The target is leucine-responsive regulatory protein, a bacterial transcriptional regulator.

Target sequence: MVVRVELDAIDMKILRELQDDGRITNVELAERVGISAPPCLRRVRKLEEAGVIRGYRALLNASALGYDLVAFCMVGLKHQSDANLKAFAARTASWPLVREAWMVSGESDFLLQCVAENLASFQDFVIEELTATENVDTVRTMLTIRQVKDACQVEI

Starting minibinder, 85 residues: MRRRRRLSRSERELLEAAEELEEAIEQYPRRSSREVIAAAERVAEHVRSPESRAIVLYLASLVMNNELPKAKELARRILDILSGV

Co-folded model of the target and the binder:
Amino acid sequence: MVVRVELDAIDMKILRELQDDGRITNVELAERVGISAPPCLRRVRKLEEAGVIRGYRALLNASALGYDLVAFCMVGLKHQSDANLKAFAARTASWPLVREAWMVSGESDFLLQCVAENLASFQDFVIEELTATENVDTVRTMLTIRQVKDACQVEI
Amino acid sequence: MRRRRRLSRSERELLEAAEELEEAIEQYPRRSSREVIAAAERVAEHVRSPESRAIVLYLASLVMNNELPKAKELARRILDILSGV
């Protein structure tokens, strides 16, 4: 179920500015959106409380930290009961190499985005952790060559 | 018609790694998949172009996914592709 929050034009400008620069000061944000600082801060807090703004995080350069490989795994389970799906979903939280995970439709049950140091460490994860997991039937890997689009943004 | 006169040290190292990778894939599964992927890693460390890196990564993915006919076919070509210097 998708819940939509009504947003006015100022709220939308706040979201656009924050999506571009999450470290913008409240004073500068208020100036850019055309209101004074106190109401700007209240609007930001309301957007956070409503869950429209989910939080703020630093964007790290994985390659600078020695993680030179981004790969995806499509995972099929032997049995897809609700309990089995939940168990695998919970298992993904324990894998540091898995950056994101989705339950997906189609022939596979899960899609994992993995960030690894190199091919050998990724293969070790696939062999020793992923395929060794109870109820995992198939794993198909896709190694990324390069990232061609990197705007982590919602169109607004 | 390809002509070779002299190879730099880095070119020799790349071709040696590529020969190891081709041999490992041809011998797979007598050679383990870990040995094949380690050989692919060594080639990837020596390639200079994004195009060559893409070919090596594609080959590695074919092995990881057990697409052996395609992997062996590409492996037989990889030495020529990488030795086109």
């Amino acid at each position: 179920m998708v819940v939509r929050v009504e947003l006015d034009a100022i709220d939308m400008k706040i979201l656009r500015e924050l999506q571009d620069d999450g470290r913008i000061t409240n004073v500068e944000l208020a100036e850019r959106v055309g209101i004074s600082a106190p109401p700007c801060l209240r609007r930001v807090r309301k957007l956070e409380e409503a869950g429209v703004i989910r939080g703020y995080r630093a964007l790290l350069n994985a390659s600078a930290l020695g993680y030179d490989l981004v790969a995806f795994c499509m995972v099929g389970l032997k049995h897809q009961s609700d309990a089995n799906l939940k168990a695998f979903a919970a298992r993904t939280a324990s894998w540091p190499l898995v950056r994101e995970a989705w339950m997906v439709s189609g022939e596979s049950d899960f899609l994992l985005q993995c960030v690894a140091e190199n091919l050998a460490s990724f293969q070790d994860f696939v062999i020793e952790e992923l395929t060794a997991t109870e109820n995992v039937d198939t794993v198909r890997t896709m190694l990324t060559i390069r990232q061609v689009k990197d705007a982590c943004q919602v169109e607004i | 018609m390809r002509r070779r006169r002299r190879l730099s040290r880095s070119e020799r190292e790349l071709l040696e790694a590529a020969e190891e990778l081709e041999e490992a894939i041809e011998q797979y599964p007598r050679r383990s998949s870990r040995e094949v992927i380690a050989a692919a890693e060594r080639v990837a460390e020596h390639v200079r172009s994004p195009e060559s890196r893409a070919i090596v990564l594609y080959l590695a993915s074919l092995v990881m996914n057990n697409e052996l006919p395609k992997a062996k076919e590409l492996a037989r070509r990889i030495l020529d592709i990488l030795s086109g210097v």

The site centers on a target helix, L119 to E128, and a nearby strand and loop, V139 to I145. The binder faces it with helices 2 and 3. All mutations are in the binder, and residues numbered above 85 are always the target's. Every structure and outcome here is a computational prediction, with no assay behind it. Each candidate is built on and compared with the template, the best design so far.

## Candidate 1

The mutation is E to K at position 41. In helix 2, E41 rests against N118 and L119 and hydrogen-bonds to the backbone of L119 and A120. The candidate ranks far lower, with no reliable placement on the target. Backbone NH groups at the start of a helix suit a carboxylate, and lysine probably fails because it cannot accept their hydrogen bonds.

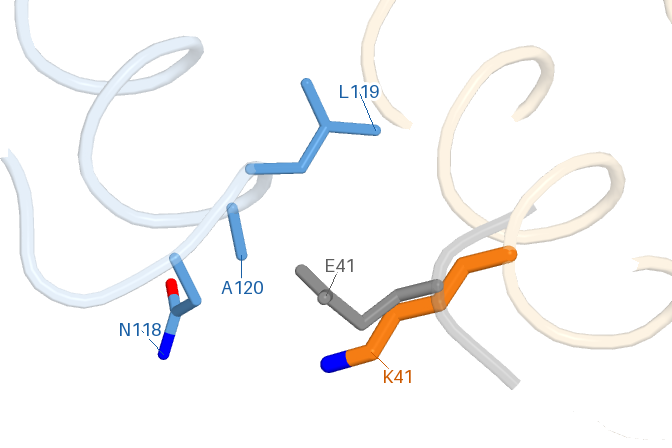
E to K at position 41, with the old side chain gray, the new one orange, and target N118, L119 and A120 blue. Only one of the repeated predictions is pictured each time, with dashes for its possible hydrogen bonds; the text follows the consensus of the predictions, so the two can differ.

## Candidate 2

E to D at position 67 shortens a loop residue that forms a salt bridge with R140. The ranking is essentially unchanged, and the template stays. D67 makes no lasting target contact, suggesting that the bridge contributes little.

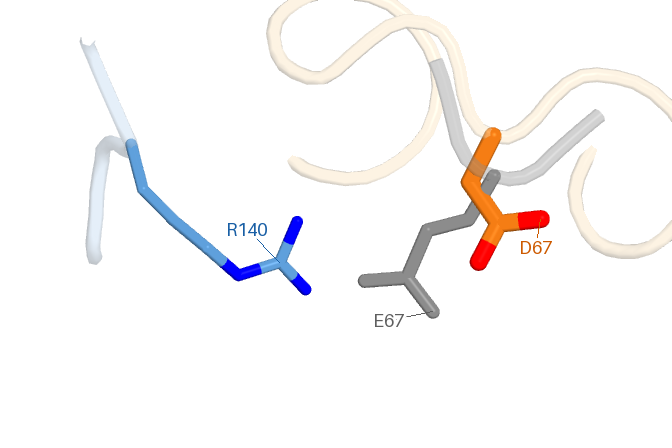
E to D at position 67, beside target R140.

## Candidate 3

E to F at position 41 comes with S to I at position 61. E41 bonds to the start of the target helix, while S61, in helix 3, touches L143. The modelled interface deteriorates sharply, leaving no dependable pose. Losing the carboxylate is a plausible cause, but the two effects cannot be separated.

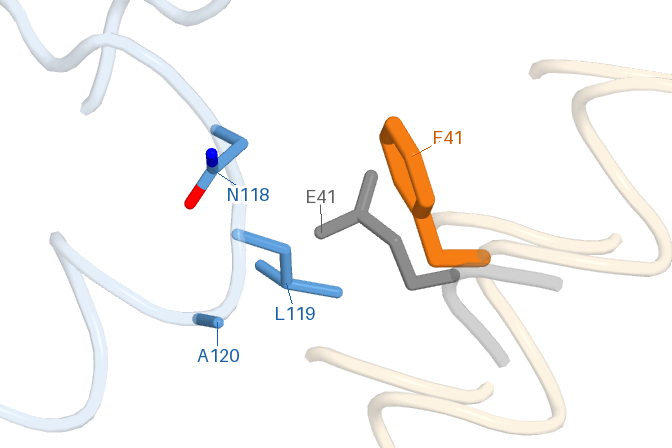
E to F at position 41, near target N118, L119 and A120.

## Candidate 4

S to V at position 61 changes only the serine lying against L143. This is computed to be strongly unfavorable, and the binder's placement becomes uncertain. A branched, nonpolar side chain may fit poorly beside the polar backbone of the target strand.

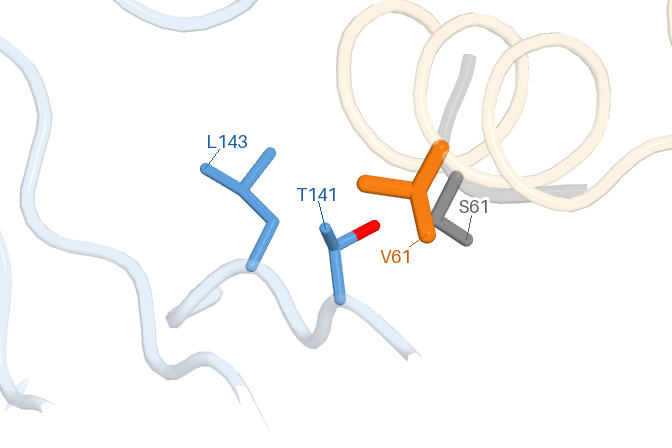
S to V at position 61, with target T141 and L143.

## Candidate 5

Two charges reverse: R to E at position 34 and E to R at position 41. R34 forms salt bridges with D124 and E128 and touches I127; E41 bonds to the L119 and A120 backbone. The pair ranks far lower, and no convincing complex emerges. Both new charges probably oppose their surroundings, though neither is tested alone.

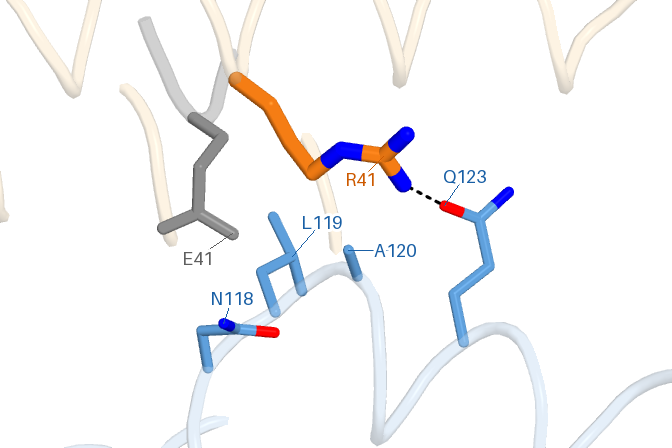
E to R at position 41, with target N118, L119, A120 and Q123.

## Candidate 6

L to E at position 57 replaces a helix 3 leucine that leans on L119. The modelled interface deteriorates severely. The pose is unresolved, but the likely cost is putting a charge into a hydrophobic contact.

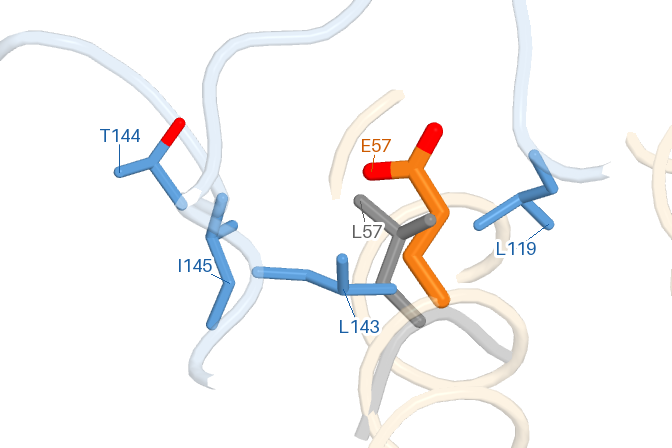
L to E at position 57, among target L119, L143, T144 and I145.

## Candidate 7

S to E at position 61 replaces the serine touching L143. The candidate ranks higher and becomes the template. E61 lies against M142 and L143 and hydrogen-bonds to the L143 backbone. Glutamate appears to have both the reach and the acceptor needed to engage the strand.

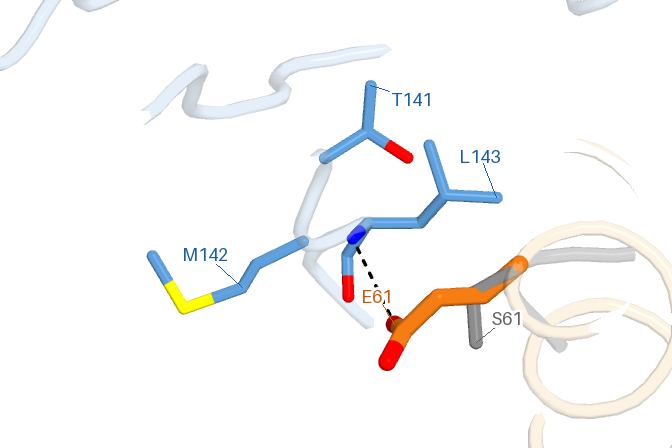
S to E at position 61, alongside target T141, M142 and L143.

## Candidate 8

E to Y at position 61 exchanges the glutamate that contacts M142 and bonds to L143. The mutation is computed to be highly unfavorable. Y61 hydrogen-bonds to R140 instead, apparently a poor substitute for the backbone bond and its surrounding packing.

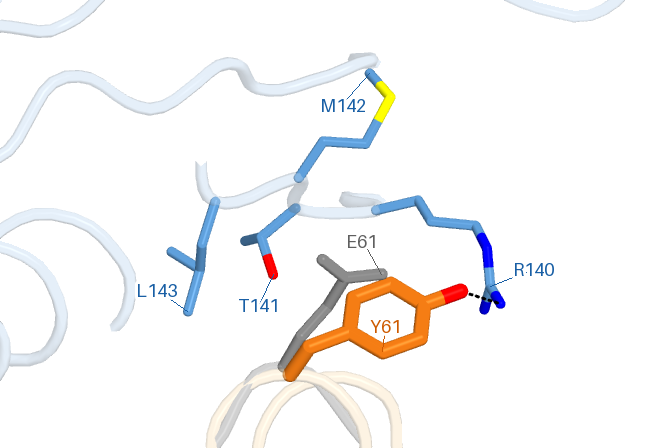
E to Y at position 61, with target R140 through L143.

## Candidate 9

A to S at position 40 accompanies E to R at position 41. A40 only grazes L119, while E41 bonds to the L119 and A120 backbone. This candidate ranks far below the template.

S40 brushes Q123, and R41 touches A120 and hydrogen-bonds to Q123. Binder I37 trades L119 for I127 and M64 gains V126, but the S33 bond to Q123 and the R34 bridge to D124 disappear. Losing the backbone bonds at position 41 may let the binder shift, although serine's share is unknown.

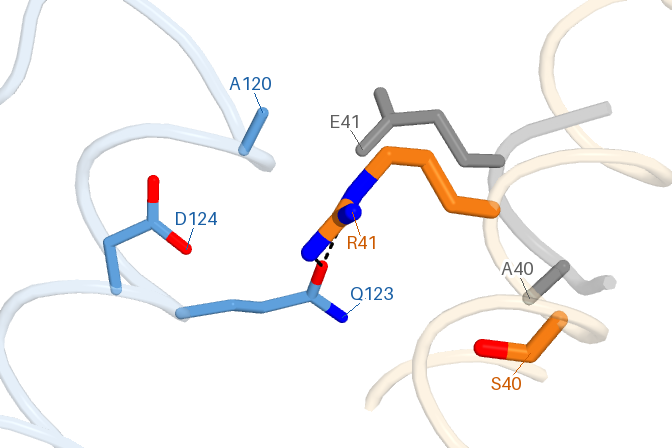
E to R at position 41 and A to S at position 40, with the old binder overlaid on the new pose near target A120, Q123 and D124.

## Candidate 10

S to E at position 33 alters a helix 2 residue that hydrogen-bonds to Q123. The result ranks lower. E33 still bonds to Q123, including through a backbone hydrogen bond, so the contacts do not explain the decline.

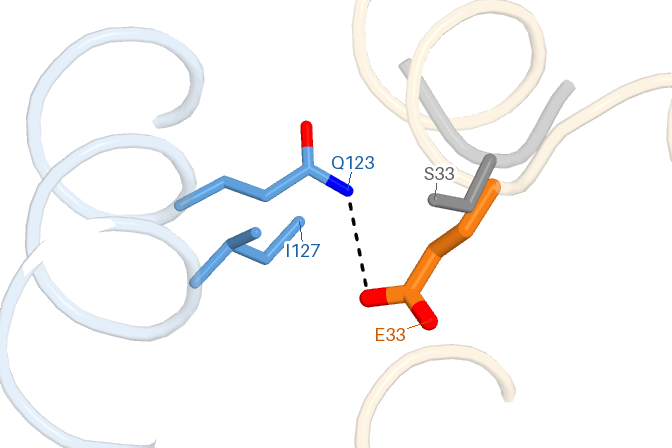
S to E at position 33, near target Q123 and I127.

## Candidate 11

A to Y at position 60 enlarges a helix 3 residue that sits against L119. The change is computed to be very unfavorable and yields no trustworthy pose. There is probably too little room here for a ring.

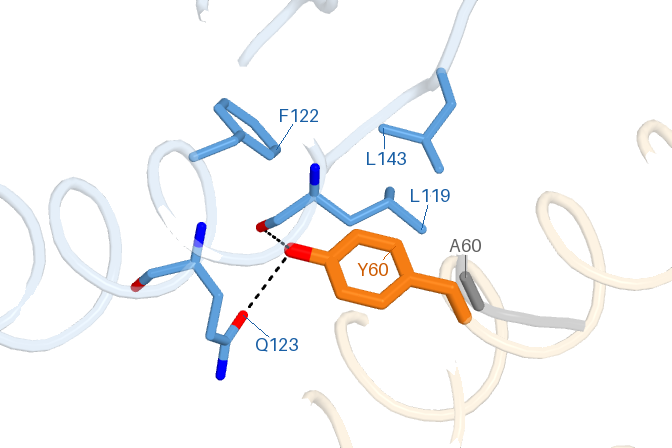
A to Y at position 60, with target L119, F122, Q123 and L143.

## Candidate 12

A to M at position 40 lengthens the alanine that just reaches L119. The modelled interface deteriorates greatly. M40 finds no consistent partner on the target, and its contacts leave the size of the loss unexplained.

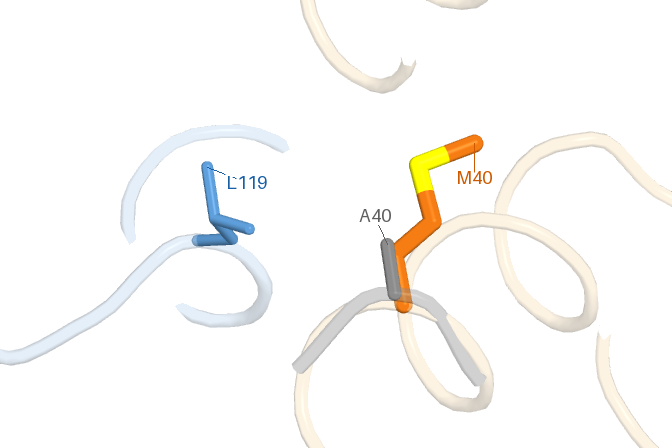
A to M at position 40, beside target L119.

## Candidate 13

E to V at position 41 is paired with M to V at position 64. E41 caps the target helix, and M64, in helix 3, touches L119, F122 and Q123. Together they rank much lower, without a well-defined complex. Valine can neither accept the capping bonds nor match methionine's reach, so either mutation could be responsible.

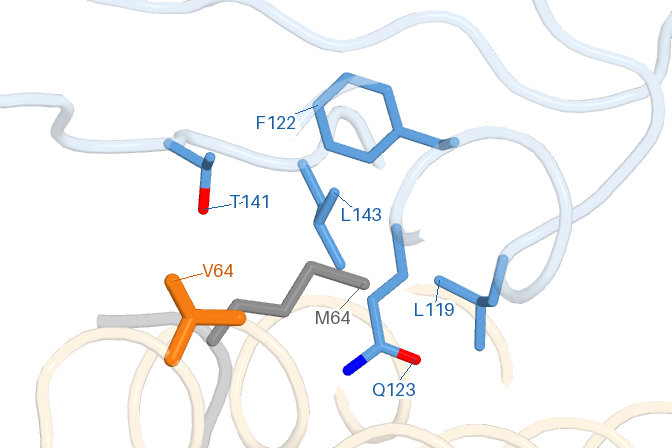
M to V at position 64, with the variant overlaid on the earlier pose near target L119, F122, Q123, T141 and L143.

## Candidate 14

E to D at position 41 shortens the acid bonded to the L119 and A120 backbone. The modelled interface improves, and D41 joins E61 in the template. Aspartate keeps those bonds and the packing against N118 and L119. Elsewhere, binder L57 loses contact with I145, and E61 with M142. With no added contact to explain the gain, one possibility is that a less flexible side chain caps the helix at lower entropic cost.

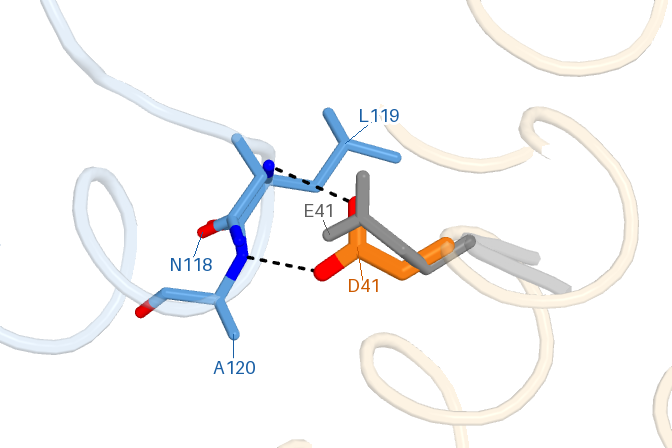
E to D at position 41, with target N118, L119 and A120.

## Candidate 15

L to G at position 7 comes with M to F at position 64. L7 is in a loop with no persistent target contact, while M64 touches L119 and F122 in this template. The pair is computed to be favorable, and both mutations are kept. G7 likewise has no regular partner, but F64 nestles against F122, Q123, T141 and L143. A ring spanning the target's helix and strand is the likelier source of the gain, though neither mutation is isolated.

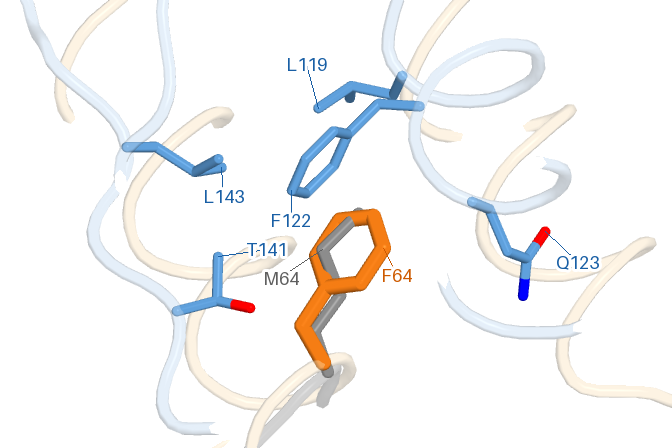
M to F at position 64, among target L119, F122, Q123, T141 and L143.

## Final design

The best design carries G7, D41, E61 and F64. It ranks far higher than the start, and its interface is predicted with confidence.

Final sequence: MRRRRRGSRSERELLEAAEELEEAIEQYPRRSSREVIAAADRVAEHVRSPESRAIVLYLAELVFNNELPKAKELARRILDILSGV

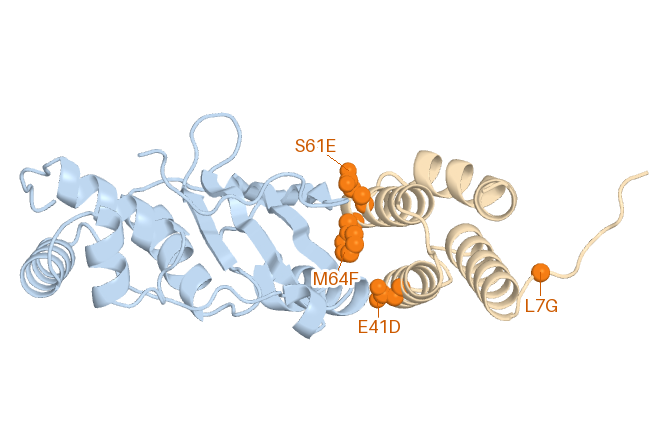
The whole final complex, with the target pale blue, the binder pale orange and side chains that differ from the start as orange spheres.

## What the predictions favor

The predictions favor two binder carboxylates that meet the target's backbone. At position 41, aspartate ranks above glutamate as a cap for the helix at L119 and A120. At position 61, glutamate reaches the strand at L143.

Hydrophobic binder residues accompany these anchors: I37 and a small A60 against L119, L57 against L143, A54 against I145, and probably an aromatic ring at position 64. Among the polar contacts, serine is preferred to glutamate at position 33, while the E67 salt bridge appears dispensable. R34 pairs with D124 and E128, N65 bonds to the T141 backbone, and R53 to the backbone of target D68, though none of these is tested alone.

For predicted binding, the changes to avoid are basic or nonpolar residues at position 41, valine or tyrosine at 61, an acid at 57, and bulky replacements for the alanines at 40 and 60.